# Fitting an antibody to a four helix bundle

The binder covers a helical surface on a four helix bundle protein from Bacteria candidate phyla, where charged, polar and hydrophobic side chains lie close together.

Target: MQNRQIKNLQMSRHPIHLRSYKFTLSVVELAKSIRVDTINRSLVSQMIRSGTSVSANLQEADAGISRKDFINKITISLKEARETIYWLTLLKDSNYIALDRWQAIVSEGDEIARILAQIKINSQRQAVK

Starting antibody Fv: VH: QVQLLESGAVLARPGTSVKISCKASGFSITYFAMHWVKQRPGQGLEWIGGNYLSLGKTMYDPKFQGRVTITADTSTSTVFMELSSLRSEDTAVYYCAREFKSSLDYWGQGTLVTVSS VL: DIQMTQSPSSLSASVGDRVTITCKASQDISGFLSWYQQKPEKAPKSLIYYADNLRDGVPSRFSGSGSGTDYTLTISSLQPEDFATYYCLQSLSYPLTFGGGTKVEIK

A model of the two together, with the target as the first chain:
């Protein structure tokens, strides 16, 4: 039986925790650089909400309530990562975000989504056992 | 205007090597994984490998490990695939493709490699 | 490795028919599945990503569905330009693996 403190350190030290937080910071920094207008206000707001939710749901998963709750929080985080990529791409296609800025952020979001899916599947296999 | 332009057809002898190129425009090959896909005449699609420069990763299907080398030159925006010790079953069209949203959204036109004695 | 079993390997259909093509993964791939169309002597064309997201410019008669291990491509009303070979791809984990393909032919 693992020590609860060791378990929490292992989850907070998982590469995805740091990567998702850095991703959230990148989304926030990008949002600060966008000149908000009446057309794009809600799009930028959605980008911020979904981007910050990736890291927020990982923090909730880190709470360690149960394996079922952990899987649920990872699933939500995965969904939010995919949604963030959608808003980023829409803003880029609408010429609100430069190609260079878009490329760096969406490539990291794409990788985060893949890692979250792998974590979810691995956790589901352990739950079945 | 994402575009992938592959090098021309190659005729090679068994036991030799071939190196084909894929020049990318409209995006940076640093940020998107670039893949190579094989298709033998009348056959399906088979993934060979790829590289993901921003992650420092190069990946190969075990079936090709040891015979294939995938490299990139960011200054020319070009990805390369080198296949050594060529055999007759290496006769195929080789596609490069970009990965985005876990899909291969843009493809090169294909490079025919013919291996004959 | 994740194996993709695509069926049928071929089918004959008429213009206007509803066509369904299935892919089954050997393990849960969490919607990391994409669909491609290939015409003779052409590169494959991306149709659908994330199991059910239609790529821009792809006609709305194409749709994708499924989750877990079971995925389906549907063409609601087959058009003359849809006669081609279709492939699925799982992209959850390396090596990336394609289904064997489905050739859709004129009846």
């Amino acid at each position: 039986m693992q020590n609860r403190q060791i378990k929490n350190l292992q989850m907070s030290r998982h590469p995805i925790h740091l990567r998702s937080y850095k991703f959230t910071l990148s989304v926030v920094e990008l949002a600060k650089s966008i000149r908000v207008d009446t057309i794009n206000r809600s799009l930028v707001s959605q980008m911020i909400r979904s981007g910050t939710s990736v890291s927020a749901n990982l923090q909730e998963a880190d709470a360690g309530i149960s394996r079922k709750d952990f899987i649920n929080k990872i699933t939500i985080s995965l969904k939010e990562a995919r949604e963030t990529i959608y808003w980023l791409t829409l803003l880029k296609d609408s010429n609100y975000i430069a190609l260079d800025r878009w490329q760096a952020i969406v490539s990291e979001g794409d990788e985060i989504a893949r890692i979250l899916a792998q974590i979810k599947i691995n956790s589901q296999r352990q739950a079945v056992k | 205007q994402v575009q992938l332009l592959e090098s021309g057809a190659v005729l090679a002898r068994p036991g030799t090597s071939v190196k084909i190129s894929c020049k990318a425009s409209g995006f940076s090959i640093t940020y998107f994984a670039m893949h190579w896909v094989k298709q033998r005449p009348g056959q399906g699609l088979e993934w060979i490998g790829g590289n993901y420069l921003s992650l420092g990763k190069t990946m190969y299907d075990p079936k090709f490990q040891g015979r294939v080398t995938i490299t990139a030159d960011t200054s020319t925006s070009t990805v390369f695939m080198e296949l050594s010790s060529l055999r007759s079953e290496d006769t195929a069209v080789y596609y490069c493709a970009r990965e985005f949203k876990s899909s291969l959204d843009y493809w090169g036109q294909g490079t025919l490699v013919t291996v004959s004695s | 490795d994740i194996q993709m079993t695509q069926s049928p390997s071929s089918l004959s259909a008429s213009v206007g028919d509803r066509v369904t093509i299935t892919c089954k993964a050997s393990q849960d791939i969490s919607g990391f599945l994409s669909w491609y169309q290939q015409k003779p002597e052409k590169a494959p064309k991306s149709l659908i990503y994330y199991a059910d997201n239609l790529r821009d410019g792809v006609p709305s008669r194409f749709s994708g569905s499924g989750s877990g291990t079971d995925y389906t491509l549907t063409i609601s009303s087959l058009q003359p330009e849809d006669f081609a070979t279709y492939y699925c791809l799982q992209s959850l984990s390396y090596p990336l693996t394609f289904g064997g393909g489905t050739k859709v032919e004129i009846k």

Nothing here was measured: structures and binding effects are all computational predictions. Each trial is compared with the baseline, the best design so far. Numbering is sequential along each chain. Binder residues are marked heavy or light, and unmarked residues are the target's.

## 1. What does heavy Y31D + Y52I do?

Heavy Tyr31 rests against Gln103 and Ala104, while heavy Tyr52 hydrogen-bonds to the Ser107 backbone. Predicted binding is much weaker. Heavy Asp31 makes a backbone bond to Ser107, but heavy Ile52, lacking a polar tip, finds no steady partner. Either replacement could be responsible.

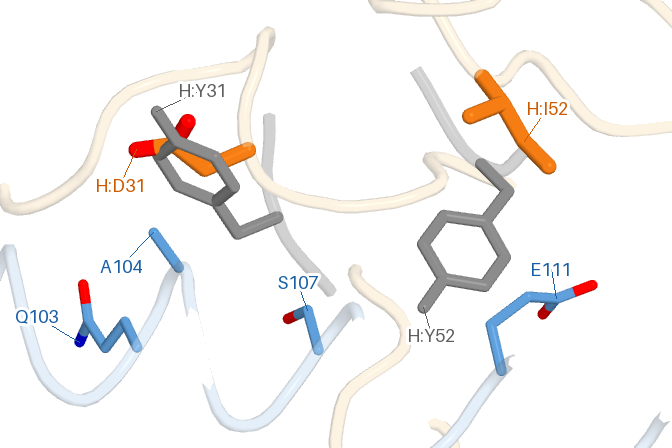
Heavy Y31D + Y52I near Gln103, Ser107 and Glu111, with old side chains gray, new ones orange and target residues blue. Throughout, dashed lines are the polar contacts of just the one model drawn; the description keeps to bonds found in a majority of the models.

## 2. How does heavy E99Q + light Y50W fare?

Heavy Glu99 forms a salt bridge with Arg114, and light Tyr50 touches Arg82 and hydrogen-bonds to Asp110. The calculation strongly disfavors the pair. The variant's placement is too uncertain to read contacts from, though losing a charge or a hydroxyl could plausibly matter.

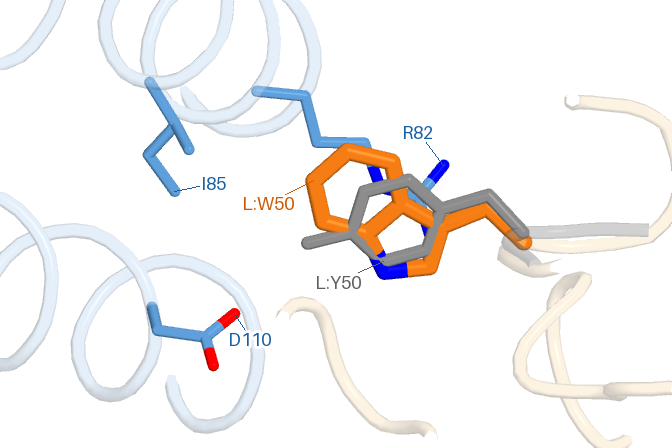
Light Y50W laid onto the earlier design's pose, beside Arg82, Ile85 and Asp110.

## 3. What follows from heavy Y52K?

Heavy Tyr52 offers its hydroxyl to the Ser107 backbone. The replacement is predicted to improve binding and enters the baseline. The lysine still bonds to Ser107 and adds a salt bridge with Glu111. That charge pairing probably outweighs the loss of light Tyr50's bond to Asp110.

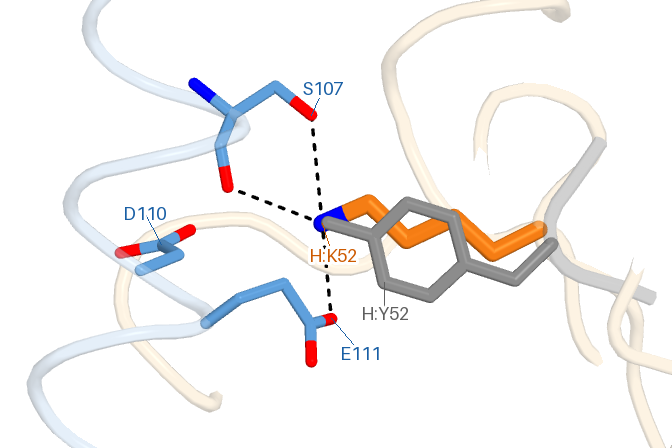
Heavy Y52K beside Ser107, Asp110 and Glu111.

## 4. What about heavy Y31S + light L92R?

Heavy Tyr31 now touches Gln103, Ala104 and Ser107. Light Leu92 lies against Ala117, Gln118 and Ile121, its backbone bonding to Arg114 and Gln118. This variant is expected to be a weaker binder. Heavy Ser31 only grazes Ser107, and light Arg92 loses the Arg114 bond. A positive charge may sit poorly there, but neither replacement is isolated.

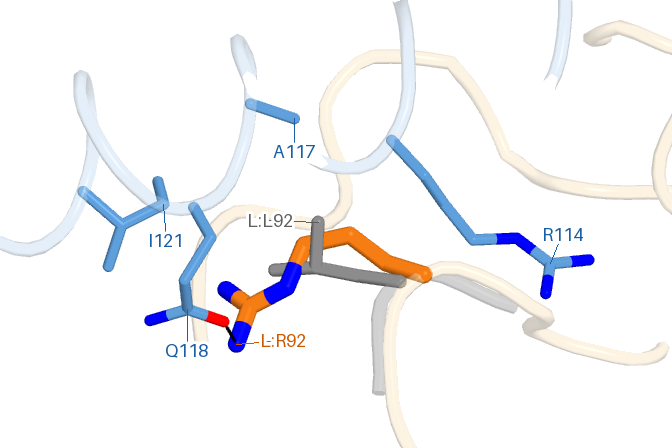
Light L92R among Arg114, Ala117, Gln118 and Ile121.

## 5. What happens with heavy K101G?

Heavy Lys101 leans on Ile85 and bonds to Asp110 through its backbone. The replacement is predicted to be harmless, with no clear gain, so the baseline stays. Glycine loses the Ile85 contact but keeps the bond, suggesting that the backbone matters more here.

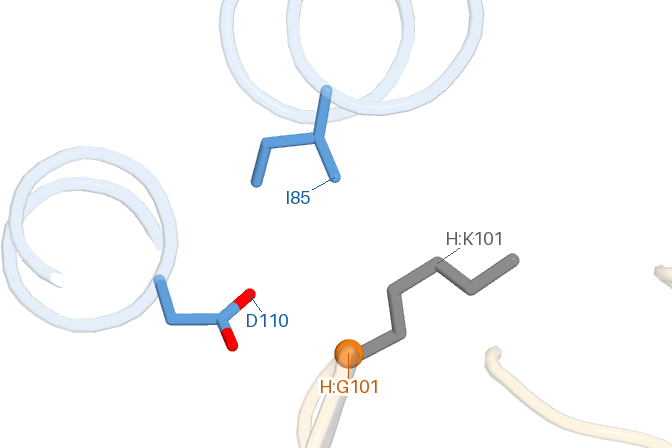
Heavy K101G near Ile85 and Asp110.

## 6. How does heavy Y31N compare?

Heavy Tyr31 spans Gln103, Ala104 and Ser107. Predicted binding is about the same. The asparagine merely brushes Ser107, and heavy Phe32 leaves Trp102 and Val106. Heavy Phe100 and Lys101 gain contacts on that patch, perhaps compensating.

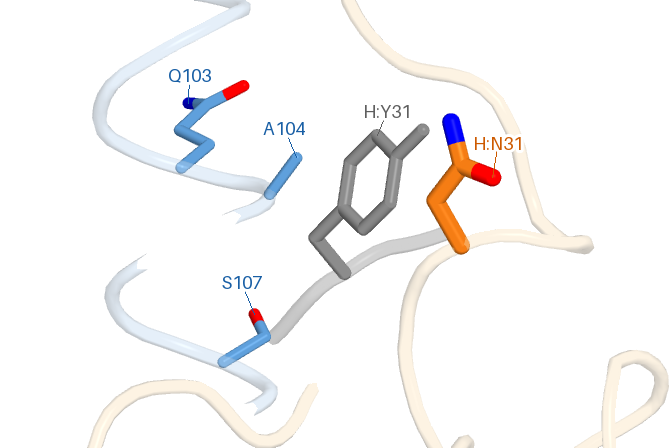
Heavy Y31N beside Gln103, Ala104 and Ser107.

## 7. What does light S30Y change?

Light Ser30 touches Ile121 and hydrogen-bonds to Arg82 and Lys120. The replacement is predicted to impair binding. Tyrosine lies against Lys120 and Ile121 but makes neither bond, so a small polar residue seems to fit better.

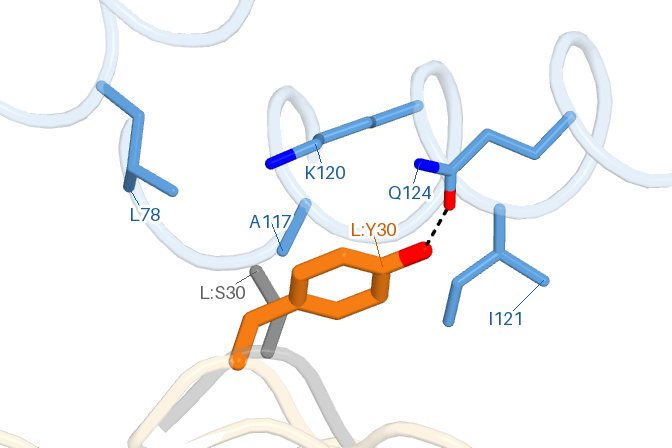
Light S30Y near Ala117, Lys120 and Ile121.

## 8. Where does light D28V + G31E lead?

Light Asp28 rests on Ile121, and light Gly31 scarcely reaches Arg82. The calculation shows no real preference, leaving the baseline in place. The valine keeps the Ile121 contact and the glutamate pairs with Arg82. Losses elsewhere, including light Ser30's bond to Lys120, may cancel the gain.

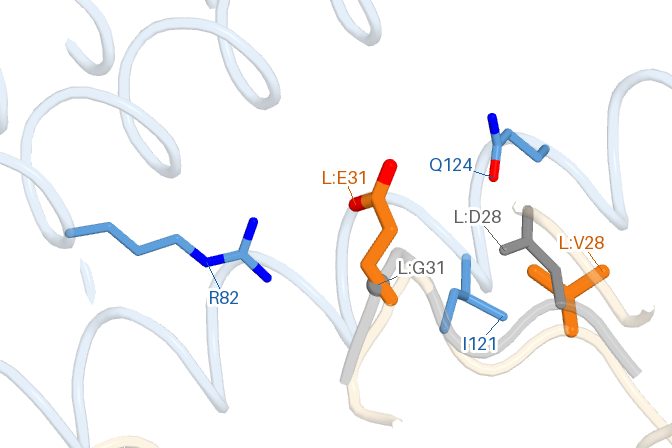
Light D28V + G31E beside Arg82, Ile121 and Gln124.

## 9. What comes of light F32W?

Light Phe32 sits against Arg82, Arg114 and Ala117. Predicted binding hardly moves, and phenylalanine stays. The larger ring also reaches Ala113, but light Ser30's bond to Lys120 disappears. Either aromatic residue appears to suit this spot.

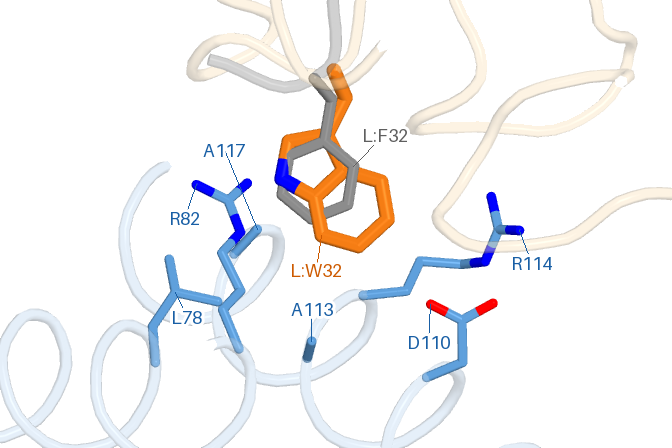
Light F32W among Arg82, Ala113, Arg114 and Ala117.

## 10. What is the effect of heavy K52S?

Heavy Lys52 engages Ser107 and Glu111. The replacement is predicted to be harmful. Serine holds neither partner, which supports the inference that this position benefits from length and positive charge.

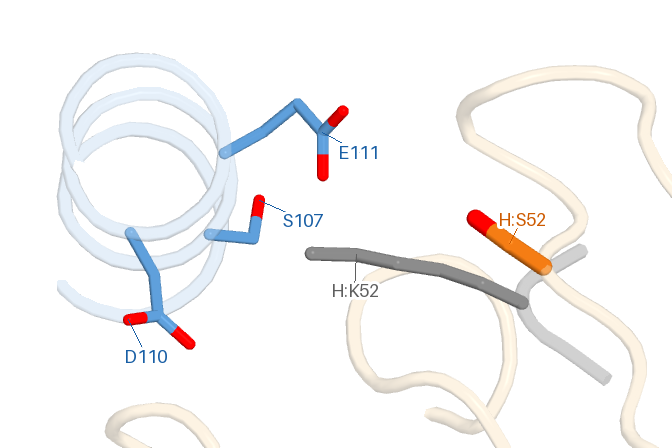
Heavy K52S near Ser107, Asp110 and Glu111.

## 11. How does light Y50Q + S91D perform?

Light Tyr50 touches Arg82, and the backbone of light Ser91 bonds to Arg114. Predicted binding is essentially unchanged, so neither replacement is kept. Both contacts survive, and light Asp91 adds a salt bridge with Arg114. That arginine already pairs with heavy Glu99, so another acid may add little.

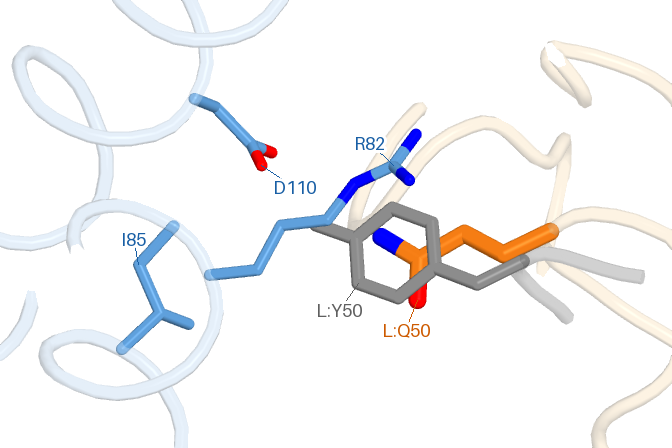
Light Y50Q beside Arg82, Ile85 and Asp110.

## 12. What does heavy Y31T + light S93F bring?

Heavy Tyr31 covers Gln103, Ala104 and Ser107, whereas light Ser93 only skims Arg114 and Gln118. The calculation favors the pair, and both join the baseline. Heavy Thr31 makes little contact, while light Phe93 settles against Gln118 and Ile121. Covering that hydrophobic isoleucine is a plausible benefit, but the interface also shifts elsewhere, and neither replacement can claim the credit alone.

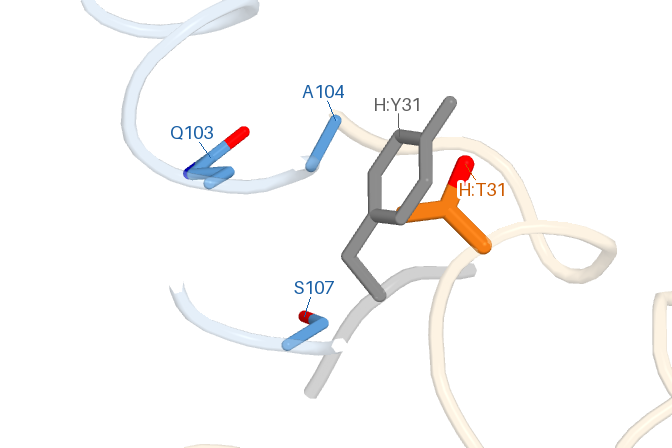
Heavy Y31T near Gln103, Ala104 and Ser107.

## 13. What happens with light D28Y?

Light Asp28 still rests on Ile121. The variant is expected to be a far weaker binder. The tyrosine hardly meets Ile121, and heavy Lys101 loses touch with Trp102. The ring may fit poorly, though these modest changes do not explain so large a drop.

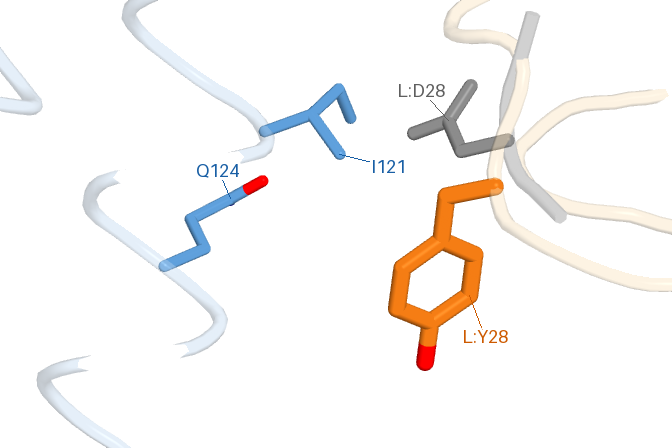
Light D28Y beside Ile121 and Gln124.

## 14. How does heavy K101R fare?

In this baseline, heavy Lys101 lies against Trp102 and Val106. The replacement is predicted to be helpful and is carried forward. Arginine touches the same residues, so the contacts leave the gain unexplained. Its flat charged group might sit better against the tryptophan ring.

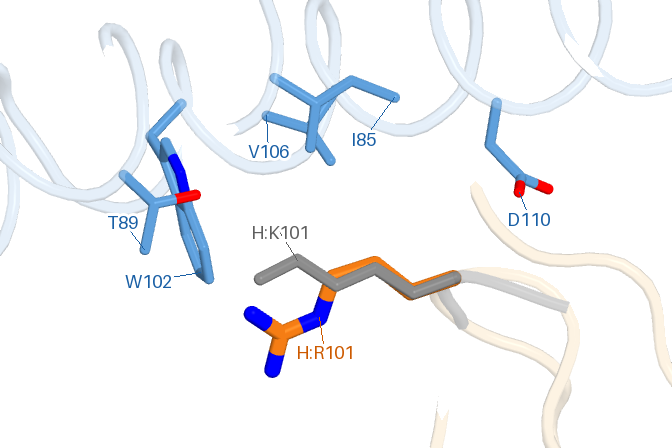
Heavy K101R near Trp102, Val106 and Asp110.

## 15. What about heavy L55Y + light L92S?

Heavy Leu55 touches Arg19. Light Leu92 nestles against Arg114, Ala117 and Gln118. Predicted binding is far weaker. Heavy Tyr55 reaches Arg19 and Glu108, while light Ser92 retains only a backbone bond to Gln118. Heavy Lys52 also loses its Glu111 salt bridge and sits near the like-charged Arg19. Lost packing and poorer charge pairing could both contribute.

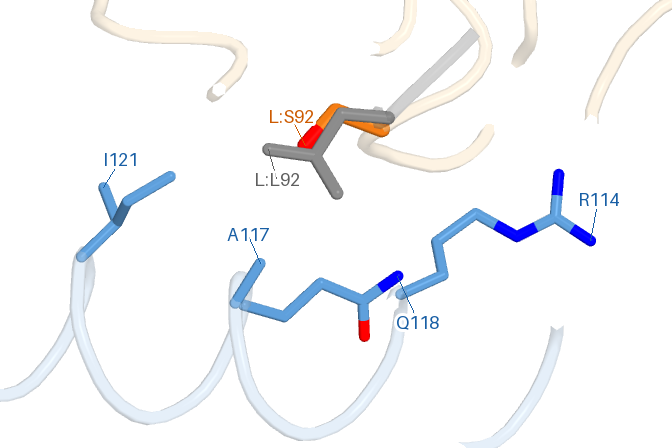
Light L92S among Arg114, Ala117, Gln118 and Ile121.

## 16. What does heavy F32K do?

Heavy Phe32 rests against Gln103. The calculation disfavors the replacement. The lysine adds a hydrogen bond to Gln103, but heavy Arg101 leaves Trp102 and heavy Lys52 sits close to Arg114. These indirect changes may cost more than the bond provides.

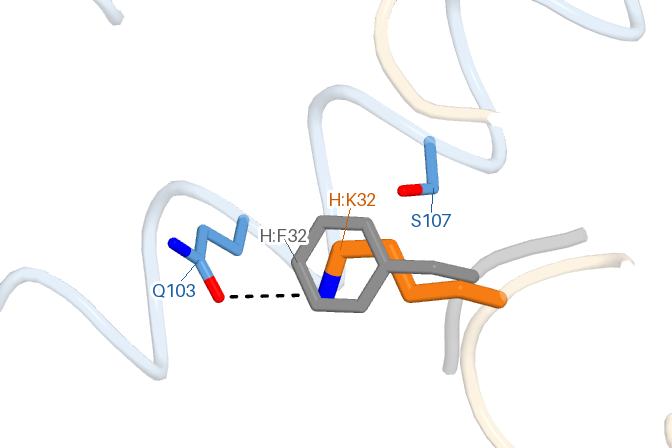
Heavy F32K beside Gln103 and Ser107.

## What this target wants from a binder

The best design comes from trial 14 and carries heavy Y31T + Y52K + K101R with light S93F. Its interface is confidently modelled, and its predicted binding is far stronger than the starting design's.

Final design: VH: QVQLLESGAVLARPGTSVKISCKASGFSITTFAMHWVKQRPGQGLEWIGGNKLSLGKTMYDPKFQGRVTITADTSTSTVFMELSSLRSEDTAVYYCAREFRSSLDYWGQGTLVTVSS VL: DIQMTQSPSSLSASVGDRVTITCKASQDISGFLSWYQQKPEKAPKSLIYYADNLRDGVPSRFSGSGSGTDYTLTISSLQPEDFATYYCLQSLFYPLTFGGGTKVEIK

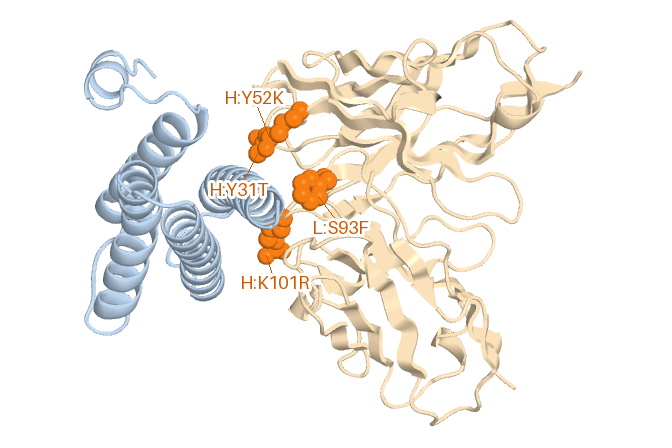
The final complex, with the target pale blue, the binder pale orange and side chains that differ from the start as orange spheres.

The predictions favor a long positive side chain at heavy 52, facing Glu111, and arginine over lysine at heavy 101, joining heavy Phe100 against Trp102 and Val106. Heavy Glu99 pairs with Arg114, although its importance is never tested alone.

On the light chain, they favor a small polar residue at 30 near Arg82 and an aromatic ring at 32 against Arg114 and Ala117. Light Leu92 and Phe93 cover the stretch from Arg114 to Ile121, though their support comes only from paired replacements.

The predictions argue against tyrosine at light 28 or 30, serine at heavy 52 and lysine at heavy 32. Extra salt bridges and hydrogen bonds bring no automatic gain, so judge each by what the rest of the interface gives up.